Researcher: The target is fucose-binding lectin II (PA-IIL) from Paraburkholderia.

Target sequence: MTAGFQAFTDSGLVQIDGATSNYVLRQTLAVTAAAGTFPMMKSNGSTQYTAQGNVCSFSVSAVSPLIVLYSPNAYATILKVTNPSGNTWNVLLWASAAAQIAVYIFDRSAAAAPSGAGYGLQVFDESGTLIADARQRMARVIDVQAGNVRGAGPGFGQLPHVDTVSYSWNYPTVSKIGVGAIGTSLIGMSSGSTGNYNISALQTAGNAVNFLYQYYSFGGASHPSNDVCFGSQWDWRFMAVDLSNI

Starting minibinder: GSEERVEKLFNLIKDNELDEKSVIKVVGVIAAESLEIHEKLAERIAEESENEEFIEKLKILTYFFKKDPKFAADFAADVKKEDPELYNAVISA

The two are predicted to dock like this:
């Protein structure tokens, strides 16, 4: 795995360099994933269809959020982040089980330092804009991981994607790790009476990140039974973010 | 035999110029009866296709039918309800 920073597209984009403001913690919240529905996009069309699973929709106010999950009791992932207007961001979260998930919202640093602080170190860009303040809780990215779920072989009976795969990463220099900038692998199909999908998700427990890509099924009509709907998204990614002092 | 059945179903598809949706129904109905015949038929169809996206759909379909035989049974029941002529043609082949 290559260590480093890359721009991630769509709602999960994070760029950290000396020319831009750092991300600072602005909000913490707990959300509950529970039985519900989520859209599954056809692989190359505009038509969506509805799948079932444990989900949560929530909104945050931010200029440019980095959304970090800590989910010790379920594998959780982000399905969608949208910016319908201004500083409003809508988030759709999926989880492997009904669970409460901690959410940490980092945003671009403000110009103002926290009030009442004693001594501190401040970093400014060439324009004099504040980009870092030692008194703020900044996002500390420990690692970046990415991959895909494509299968090993070309034949039928071999997957176009892996069946079940798990990975684990341990970050012994921190006591608590979160995952952000999440990209989700999601392969599924549905008929009128039932549906299936495999989805990647992440459990974070102490200083470990556990990745699981596995199968789920759901019953009930999600679209007209005279059609079959497919969705596929092959790539997964995450940033491991230090939550030790949070 | 199973090879004879595969060729009959392939000819059903070819001779009637079935569209992608109908081909998916054919391979799905047979999956509820025999995953072996399903896989051979799907591979036979893929050998004749130049449509990479359709081939990918067939592979995804094959995966889910193998993973969940109940899904294959429910799929076949849906086809029987919504397209009984095609269903009966597959069963009769």
């Amino acid at each position: 795995m290559t260590a480093g920073f890359q721009a991630f597209t769509d709602s999960g984009l994070v760029q950290i360099d000396g020319a831009t403001s750092n991300y600072v913690l602005r909000q913490t919240l707990a959300v509950t994933a529970a039985a519900g529905t989520f859209p599954m996009m056809k692989s190359n069309g505009s038509t969506q269809y509805t799948a079932q699973g444990n989900v949560c929709s929530f909104s945050v106010s931010a200029v440019s959020p980095l959304i970090v999950l800590y989910s010790p009791n379920a594998y959780a992932t982000i399905l969608k982040v949208t910016n319908p207007s201004g500083n409003t961001w809508n988030v759709l979260l999926w989880a492997s089980a009904a669970a409460q998930i901690a959410v940490y919202i980092f945003d671009r640093s403000a110009a103002a330092a926290p009030s009442g602080a004693g001594y501190g170190l401040q970093v400014f860009d060439e324009s004099g804009t504040l980009i870092a303040d030692a008194r703020q809780r900044m996002a500390r990215v420990i690692d970046v991981q990415a991959g895909n779920v494509r299968g090993a072989g070309p034949g039928f009976g071999q997957l176009p994607h892996v069946d079940t795969v798990s990975y684990s990463w341990n970050y012994p220099t921190v006591s608590k790790i979160g995952v952000g900038a999440i990209g989700t692998s999601l392969i599924g199909m549905s008929s009128g009476s039932t549906g299936n999908y495999n989805i990647s998700a992440l459990q974070t427990a102490g200083n470990a990140v556990n990745f699981l890509y596995q199968y789920y099924s759901f019953g009930g009509a999600s679209h007209p039974s005279n059609d079959v709907c497919f969705g596929s998204q092959w790539d997964w990614r995450f940033m491991a973010v230090d939550l030790s002092n949070i | 035999g199973s090879e004879e059945r595969v060729e009959k179903l392939f000819n059903l598809i070819k001779d009637n110029e079935l569209d992608e949706k109908s081909v998916i129904k054919v391979v799905g109905v047979i999956a509820a009866e025999s995953l072996e015949i399903h896989e051979k038929l799907a591979e036979r169809i893929a050998e004749e296709s130049e449509n990479e996206e359709f081939i990918e759909k067939l592979k995804i379909l094959t995966y889910f039918f193998k993973k969940d035989p109940k899904f294959a049974a429910d799929f076949a029941a849906d086809v029987k309800k919504e397209d009984p002529e095609l269903y009966n043609a597959v069963i009769s082949a």

Modeller: All structures and binding changes here are computed predictions, unconfirmed by measurement.

Researcher: The first round edits the binder with Leu61Tyr, Phe64Ile and Glu82Asp. What happens?

Modeller: Predicted binding is much weaker, so the starting design remains the template, the best so far. Its Phe64 rests on target strand residues including Ile187, Met189 and Tyr215, Leu61 touches target Met189 and Phe230, and Glu82 hydrogen-bonds to target Ser225. The variant has no reliable pose, so disrupted hydrophobic packing is only an inference.

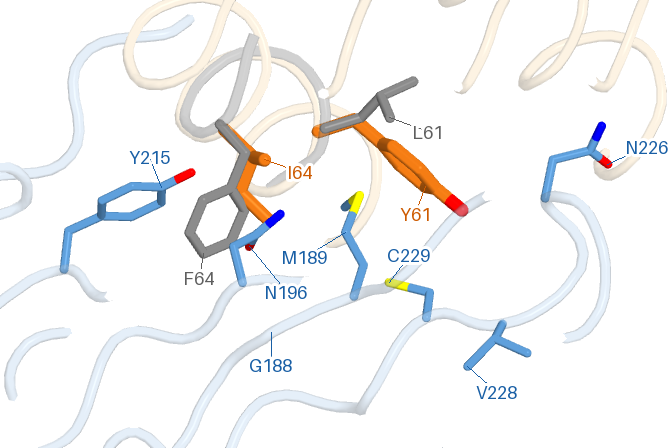
Phe64Ile and Leu61Tyr near target Met189 and Tyr215, with old side chains gray, new ones orange and target residues blue. Here and below, any dashes link polar atoms that lie close in one sampled model; the discussion ignores those that don't recur across predictions.

Researcher: What about Glu43Lys, Glu50Asp and Lys57Gln?

Modeller: The set is predicted to be neutral, and the template stays. Binder residue 43 touches target Phe156 with either charge, and residue 50 has no stable contact in either form. Gln57 gives up Lys57's packing against target Phe230, at no evident net cost.

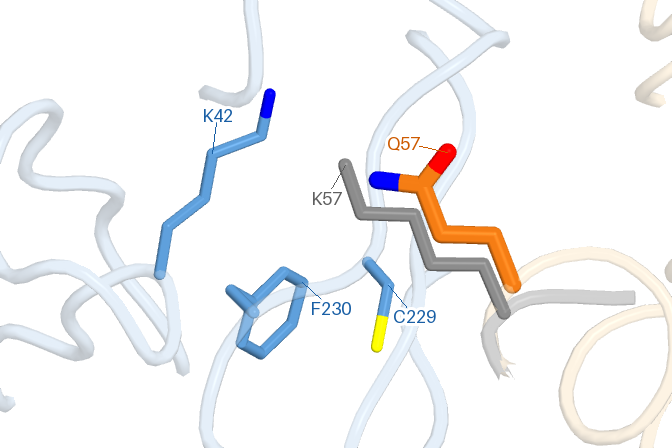
Lys57Gln beside target Lys42, Cys229 and Phe230.

Researcher: And Glu43Lys with Asp68Asn and Ala73Lys?

Modeller: Predicted binding is much stronger, and this becomes the template. Asp68's hydrogen bond to target Tyr215 gives way to glancing contacts from Asn68. Lys43 still meets target Phe156, and position 73 stays off the interface. Elsewhere, binder Ile60 gains target Met189, and binder Asp74 bonds to target Thr194. Shedding negative charge may help, but the contacts hardly explain so large a gain, and no edit is isolated.

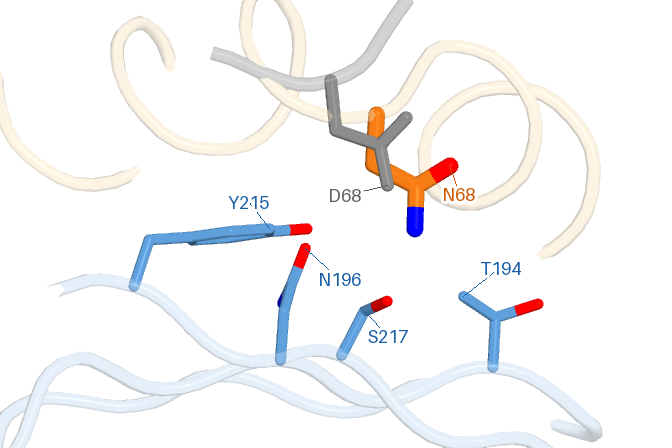
Asp68Asn among target Thr194, Asn196, Tyr215 and Ser217.

Researcher: How do Lys43Ile, Lys70Gln and Glu82Tyr fare?

Modeller: Predicted binding is about the same, so none is kept. Ile43 retains target Phe156, Gln70 loses only faint contacts, and Tyr82 touches target Ser225 but no longer Asn226. These binder positions seem tolerant.

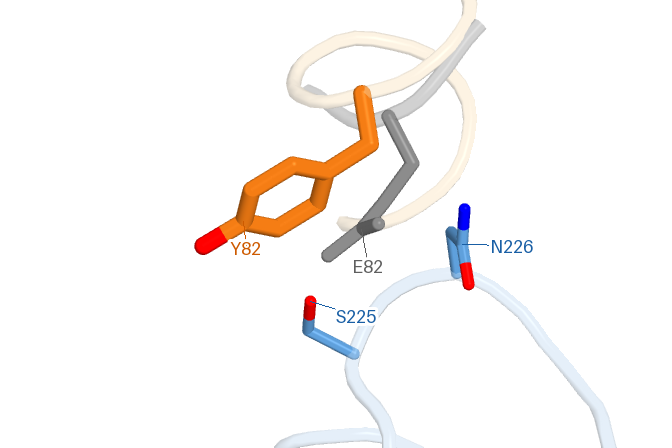
Glu82Tyr near target Ser225 and Asn226, with the old binder laid onto the new pose.

Researcher: Next are Tyr63Ser, Lys67Glu and Phe71Lys.

Modeller: They are predicted to be strongly deleterious. In the template, Tyr63 hydrogen-bonds to target Asp163 and Asn198, Lys67 forms a salt bridge with that aspartate, and Phe71 covers target Met189. The variant cannot be placed confidently. Plausibly, serine falls short, glutamate repels the aspartate, and lysine substitutes poorly for a ring.

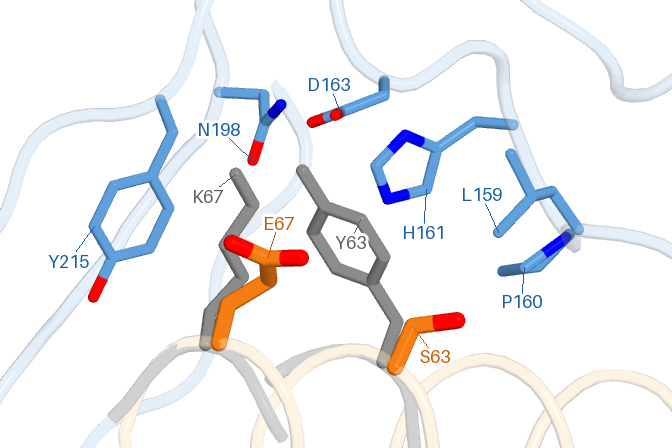
Tyr63Ser and Lys67Glu laid onto the earlier pose, near target Asp163, Asn198 and Tyr215.

Researcher: What do Ala46Asp, Phe71Met and Phe75Pro do?

Modeller: They make predicted binding much weaker. The pose shifts: Asp46 only grazes target Phe156, Met71 keeps target Met189 and Ser190 but loses Ser191 and Thr194, and Pro75 loses target Val228. Proline probably distorts the binder's fifth helix, while aspartate brings charge to a nonpolar contact.

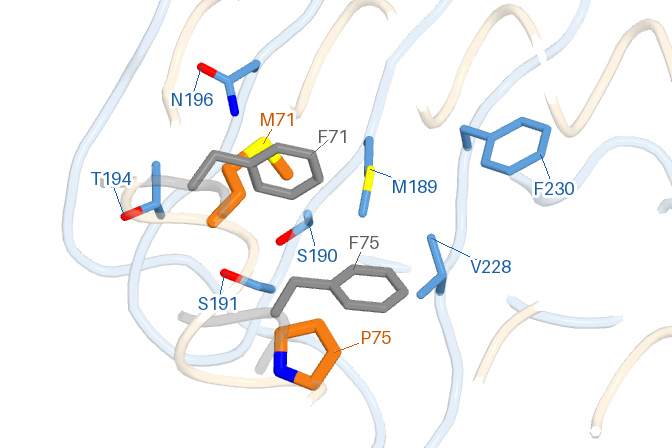
Phe71Met and Phe75Pro with target Met189, Ser191 and Val228.

Researcher: And Ala42Phe, Phe64Leu and Lys67Leu?

Modeller: Predicted binding is far weaker, and no dependable pose emerges. Leu67 cannot keep the salt bridge to target Asp163, Leu64 may underfill the ring's site, and Phe42 may crowd target Phe156, where alanine fits.

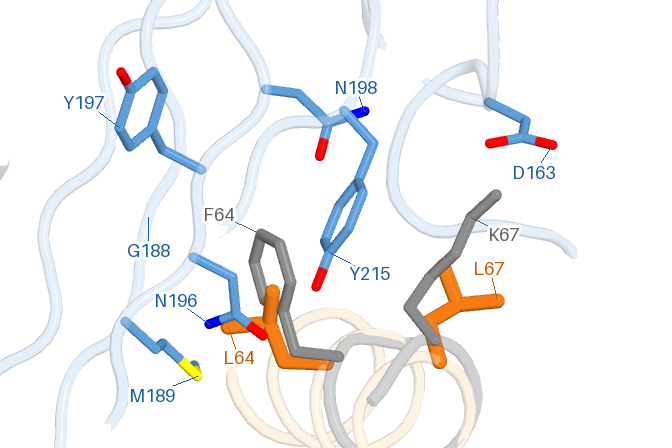
Phe64Leu and Lys67Leu laid onto the earlier pose, near target Asp163, Met189 and Tyr215.

Researcher: What follows from Glu56Arg, Tyr63Gln and Phe71His?

Modeller: The round is predicted to be highly deleterious. The template's Glu56 pairs with target Arg150, so arginine there likely brings repulsion. The other edits put smaller, polar groups where large rings pack. With the pose uncertain, the blame cannot be divided.

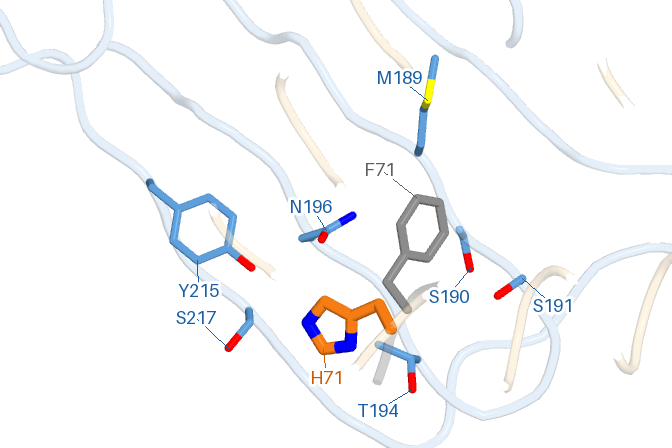
Phe71His laid onto the earlier pose, beside target Met189, Ser190 and Thr194.

Researcher: How about Glu56Leu, Tyr63His and Asp74Ser?

Modeller: Predicted binding is weaker. Leu56 still touches target Trp234 but loses the salt bridge to Arg150. His63 keeps the hydrogen bond to target Asn198 but not the one to Asp163. Ser74 bonds to target Ser191 and Ser193 instead of Thr194, apparently without making up the difference.

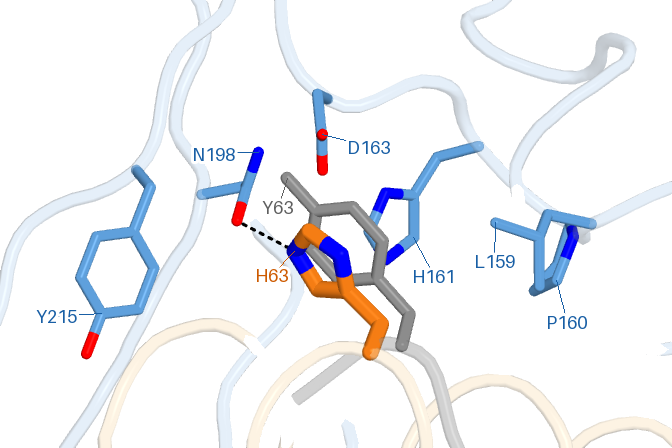
Tyr63His near target His161, Asp163 and Asn198.

Researcher: Suppose Tyr63His and Asp74Ser come with Asn68Asp instead?

Modeller: Then predicted binding is much weaker than the template's. His63 again lacks the bond to target Asp163, Ser74 bonds to target Ser193, and Asp68 regains its bond to target Tyr215. The larger drop hints that an uncharged residue suits binder position 68 despite that bond, though these two rounds also differ at position 56.

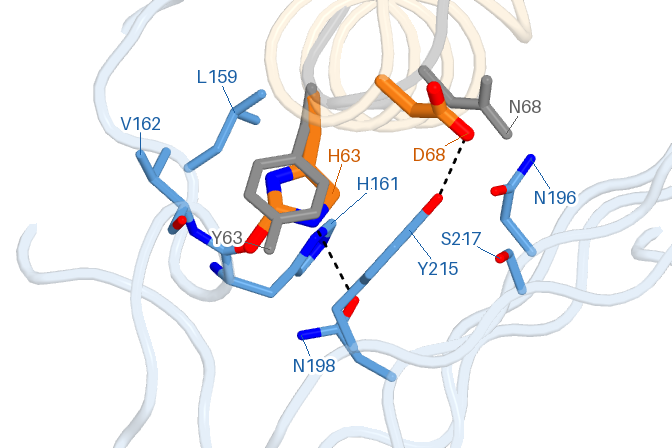
Tyr63His and Asn68Asp with target His161, Asn198 and Tyr215.

Researcher: What of Ile60Met, Tyr63Arg and Lys70Tyr?

Modeller: Together they are predicted to be strongly deleterious, with no trustworthy pose. The template's Ile60 sits against target Pro160, Ile187, Met189 and Trp234, whereas its Lys70 hardly reaches the target. That makes binder positions 60 and 63 the likelier causes.

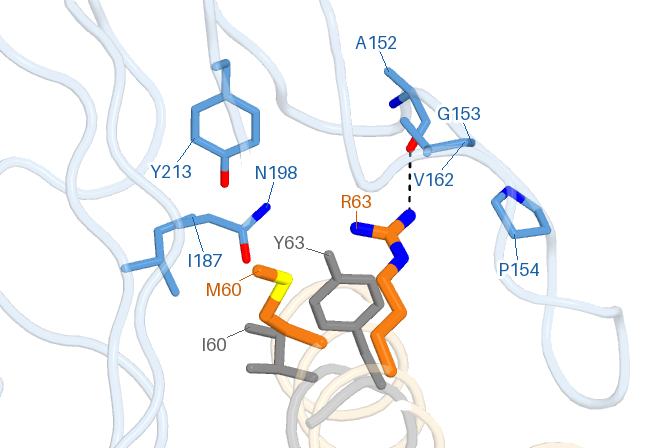
Tyr63Arg and Ile60Met near target Val162, Ile187 and Asn198.

Researcher: And Lys59Gln, Leu61Gln and Tyr63Glu?

Modeller: Predicted binding is much weaker. Glu63 loses tyrosine's hydrogen bonds, perhaps repelled by target Asp163. Lys59 bonds to the target backbone at Gly153, Pro154 and Gly155, whereas Gln59 keeps only the Gly155 bond. Gln61 still touches target Met189, but binder Ile60 no longer does.

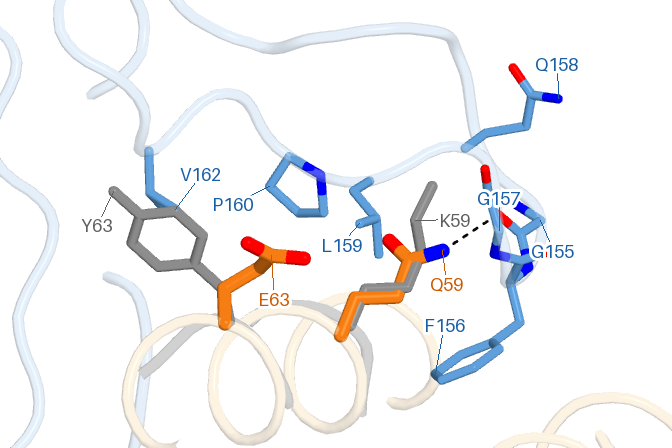
Lys59Gln and Tyr63Glu along target Gly155, Phe156, Leu159 and Val162.

Researcher: What comes of Ala46Ile, Lys59Tyr and Ile60Leu?

Modeller: Predicted binding is essentially unchanged, so the template stands. Tyr59 lies along the target loop from Pro154 to Phe156, bonding to its backbone, and Leu60 keeps isoleucine's partners while adding target His161 and Phe230. However, Ile46 only brushes target Phe156, and binder Tyr63 loses target Pro160. Gains and losses may cancel.

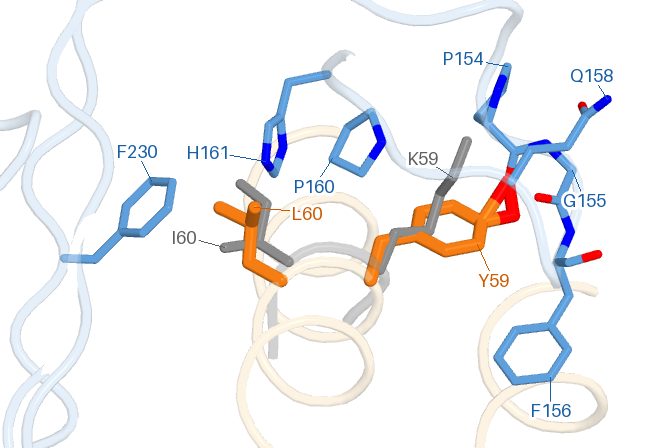
Lys59Tyr and Ile60Leu with target Pro154, Phe156, Pro160 and Phe230.

Researcher: How do Leu61Arg, Thr62Ser and Phe64Trp turn out?

Modeller: They are predicted to be highly deleterious. Trp64 keeps most of phenylalanine's partners and hydrogen-bonds to target Asn198, while Ser62 settles against target Phe156, so those contacts do not explain the loss. Arg61 puts a charge against target Met189, and binder residues 59, 60 and 63 each lose contact elsewhere, suggesting that the bulkier side chains disturb the fit.

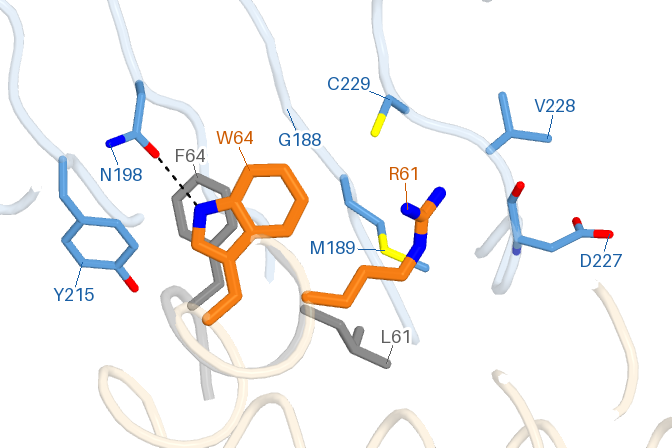
Phe64Trp and Leu61Arg near target Met189, Asn198 and Tyr215.

Researcher: Next come Asn68Tyr, Asp74Pro and Glu82Lys.

Modeller: Predicted binding is far weaker, and the pose is unresolved. Pro74 removes the side chain that bonds to target Thr194 and may kink its helix. Tyr68 could crowd a spot asparagine only skims, while Lys82 reverses a charge beside target Ser225 and Asn226.

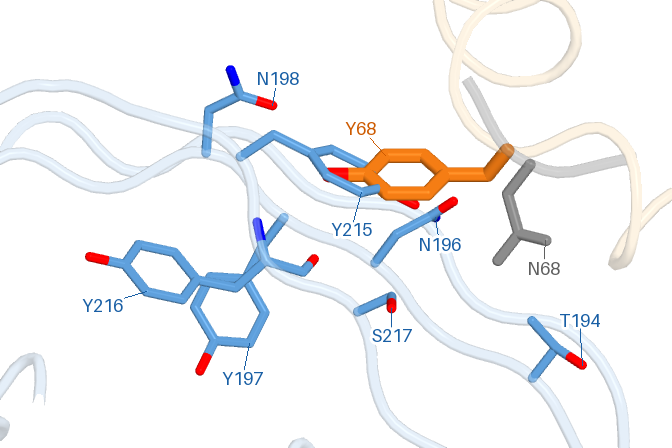
Asn68Tyr laid onto the earlier pose, near target Thr194, Asn196 and Tyr215.

Researcher: And Lys67Leu, Asn68Leu and Phe75Tyr?

Modeller: This set is predicted to be strongly deleterious. Without a credible pose, the reasons are tentative. The leucines remove the salt bridge to target Asp163 and a polar group near target Asn196, and Tyr75 adds a hydroxyl near the target's nonpolar Val228.

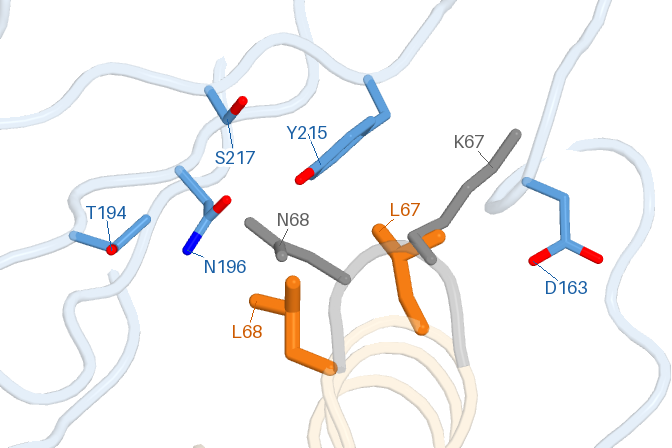
Asn68Leu and Lys67Leu beside target Asp163, Asn196 and Tyr215.

Researcher: What about Lys57Gln, Leu61Met and Phe75Leu?

Modeller: Predicted binding is stronger, and all three enter the template. Gln57 meets target Phe230, where lysine only grazes Met189. Met61 preserves the hydrophobic contact with target Met189, and Leu75 keeps target Val228 while adding Asn226. Binder Asp78 and Glu82 also gain contact with that asparagine. The smaller leucine may let the helix settle against this loop, but the credit belongs to the set.

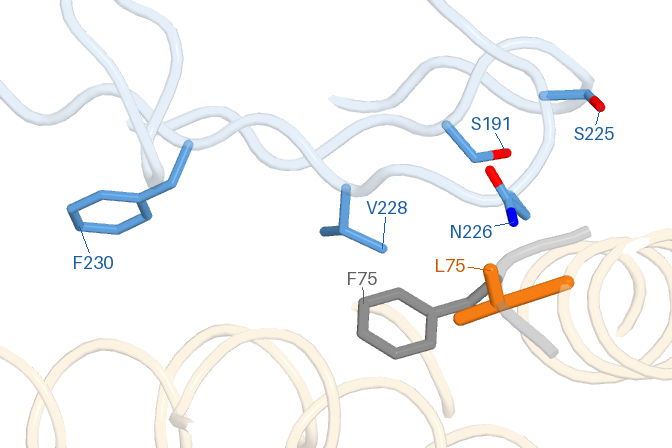
Phe75Leu among target Ser225, Asn226 and Val228.

Researcher: How do Ala42Val, Lys59Gln and Tyr63Leu compare with that template?

Modeller: Predicted binding is weaker, so they are dropped. Leu63 touches target Val162 but cannot make tyrosine's hydrogen bonds, and Gln59 loses the backbone bond to target Gly155. Binder residues 42, 43, 46, 58 and 59 all let go of target Phe156, suggesting that this loop is no longer held.

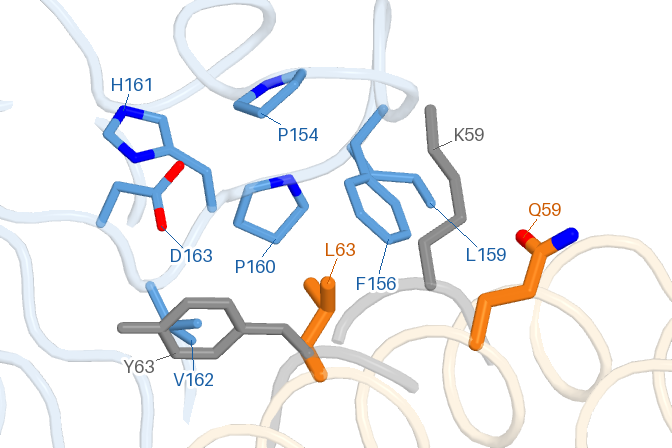
Tyr63Leu and Lys59Gln near target Phe156, Leu159, Val162 and Asp163.

Researcher: Which design is best overall?

Modeller: The one carrying Glu43Lys, Lys57Gln, Leu61Met, Asp68Asn, Ala73Lys and Phe75Leu. Its predicted binding is much stronger than the starting design's, and its interface is modelled with confidence.

Final sequence: GSEERVEKLFNLIKDNELDEKSVIKVVGVIAAESLEIHEKLAKRIAEESENEEFIEQLKIMTYFFKKNPKFAKDLAADVKKEDPELYNAVISA

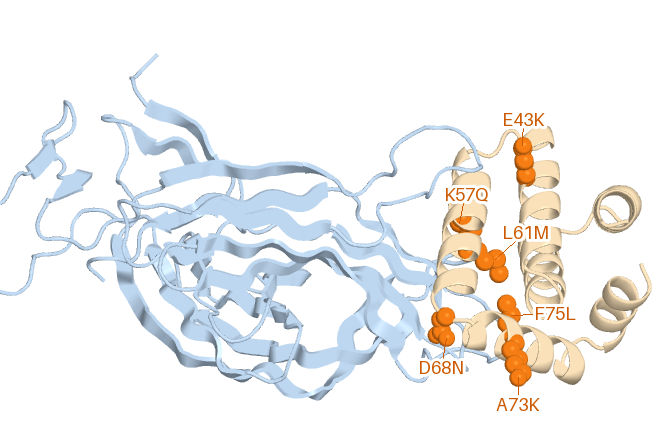
The whole final complex, with the target pale blue, the binder pale orange and side chains that differ from the start as orange spheres.

Researcher: What does this target want from a binder?

Modeller: The edits come in groups, so lessons about single positions are inferences. The predictions favor a fourth helix that carries the interface: Phe64 on the target's strands, Tyr63 bonding to target Asp163 and Asn198, and Glu56 and Lys67 pairing with target Arg150 and Asp163, respectively. Between them, they favor medium-sized hydrophobic side chains, isoleucine or leucine at binder position 60 and leucine or methionine at 61.

Around that core, they favor lysine or tyrosine at binder position 59 to hold the target's Phe156 loop, with a small alanine at binder position 42. On the other side, they favor phenylalanine at binder position 71, leucine at 75 and uncharged Asn68, which in the final model bonds to target Asn196 and Tyr215. Binder positions 43, 70 and 82 allow some variety.

They disfavor proline in the fifth helix, large or polar residues at binder position 61, and breaking either salt bridge. Every round that replaces the binder's Tyr63, Phe64, Lys67 or Phe71 gives weaker predicted binding.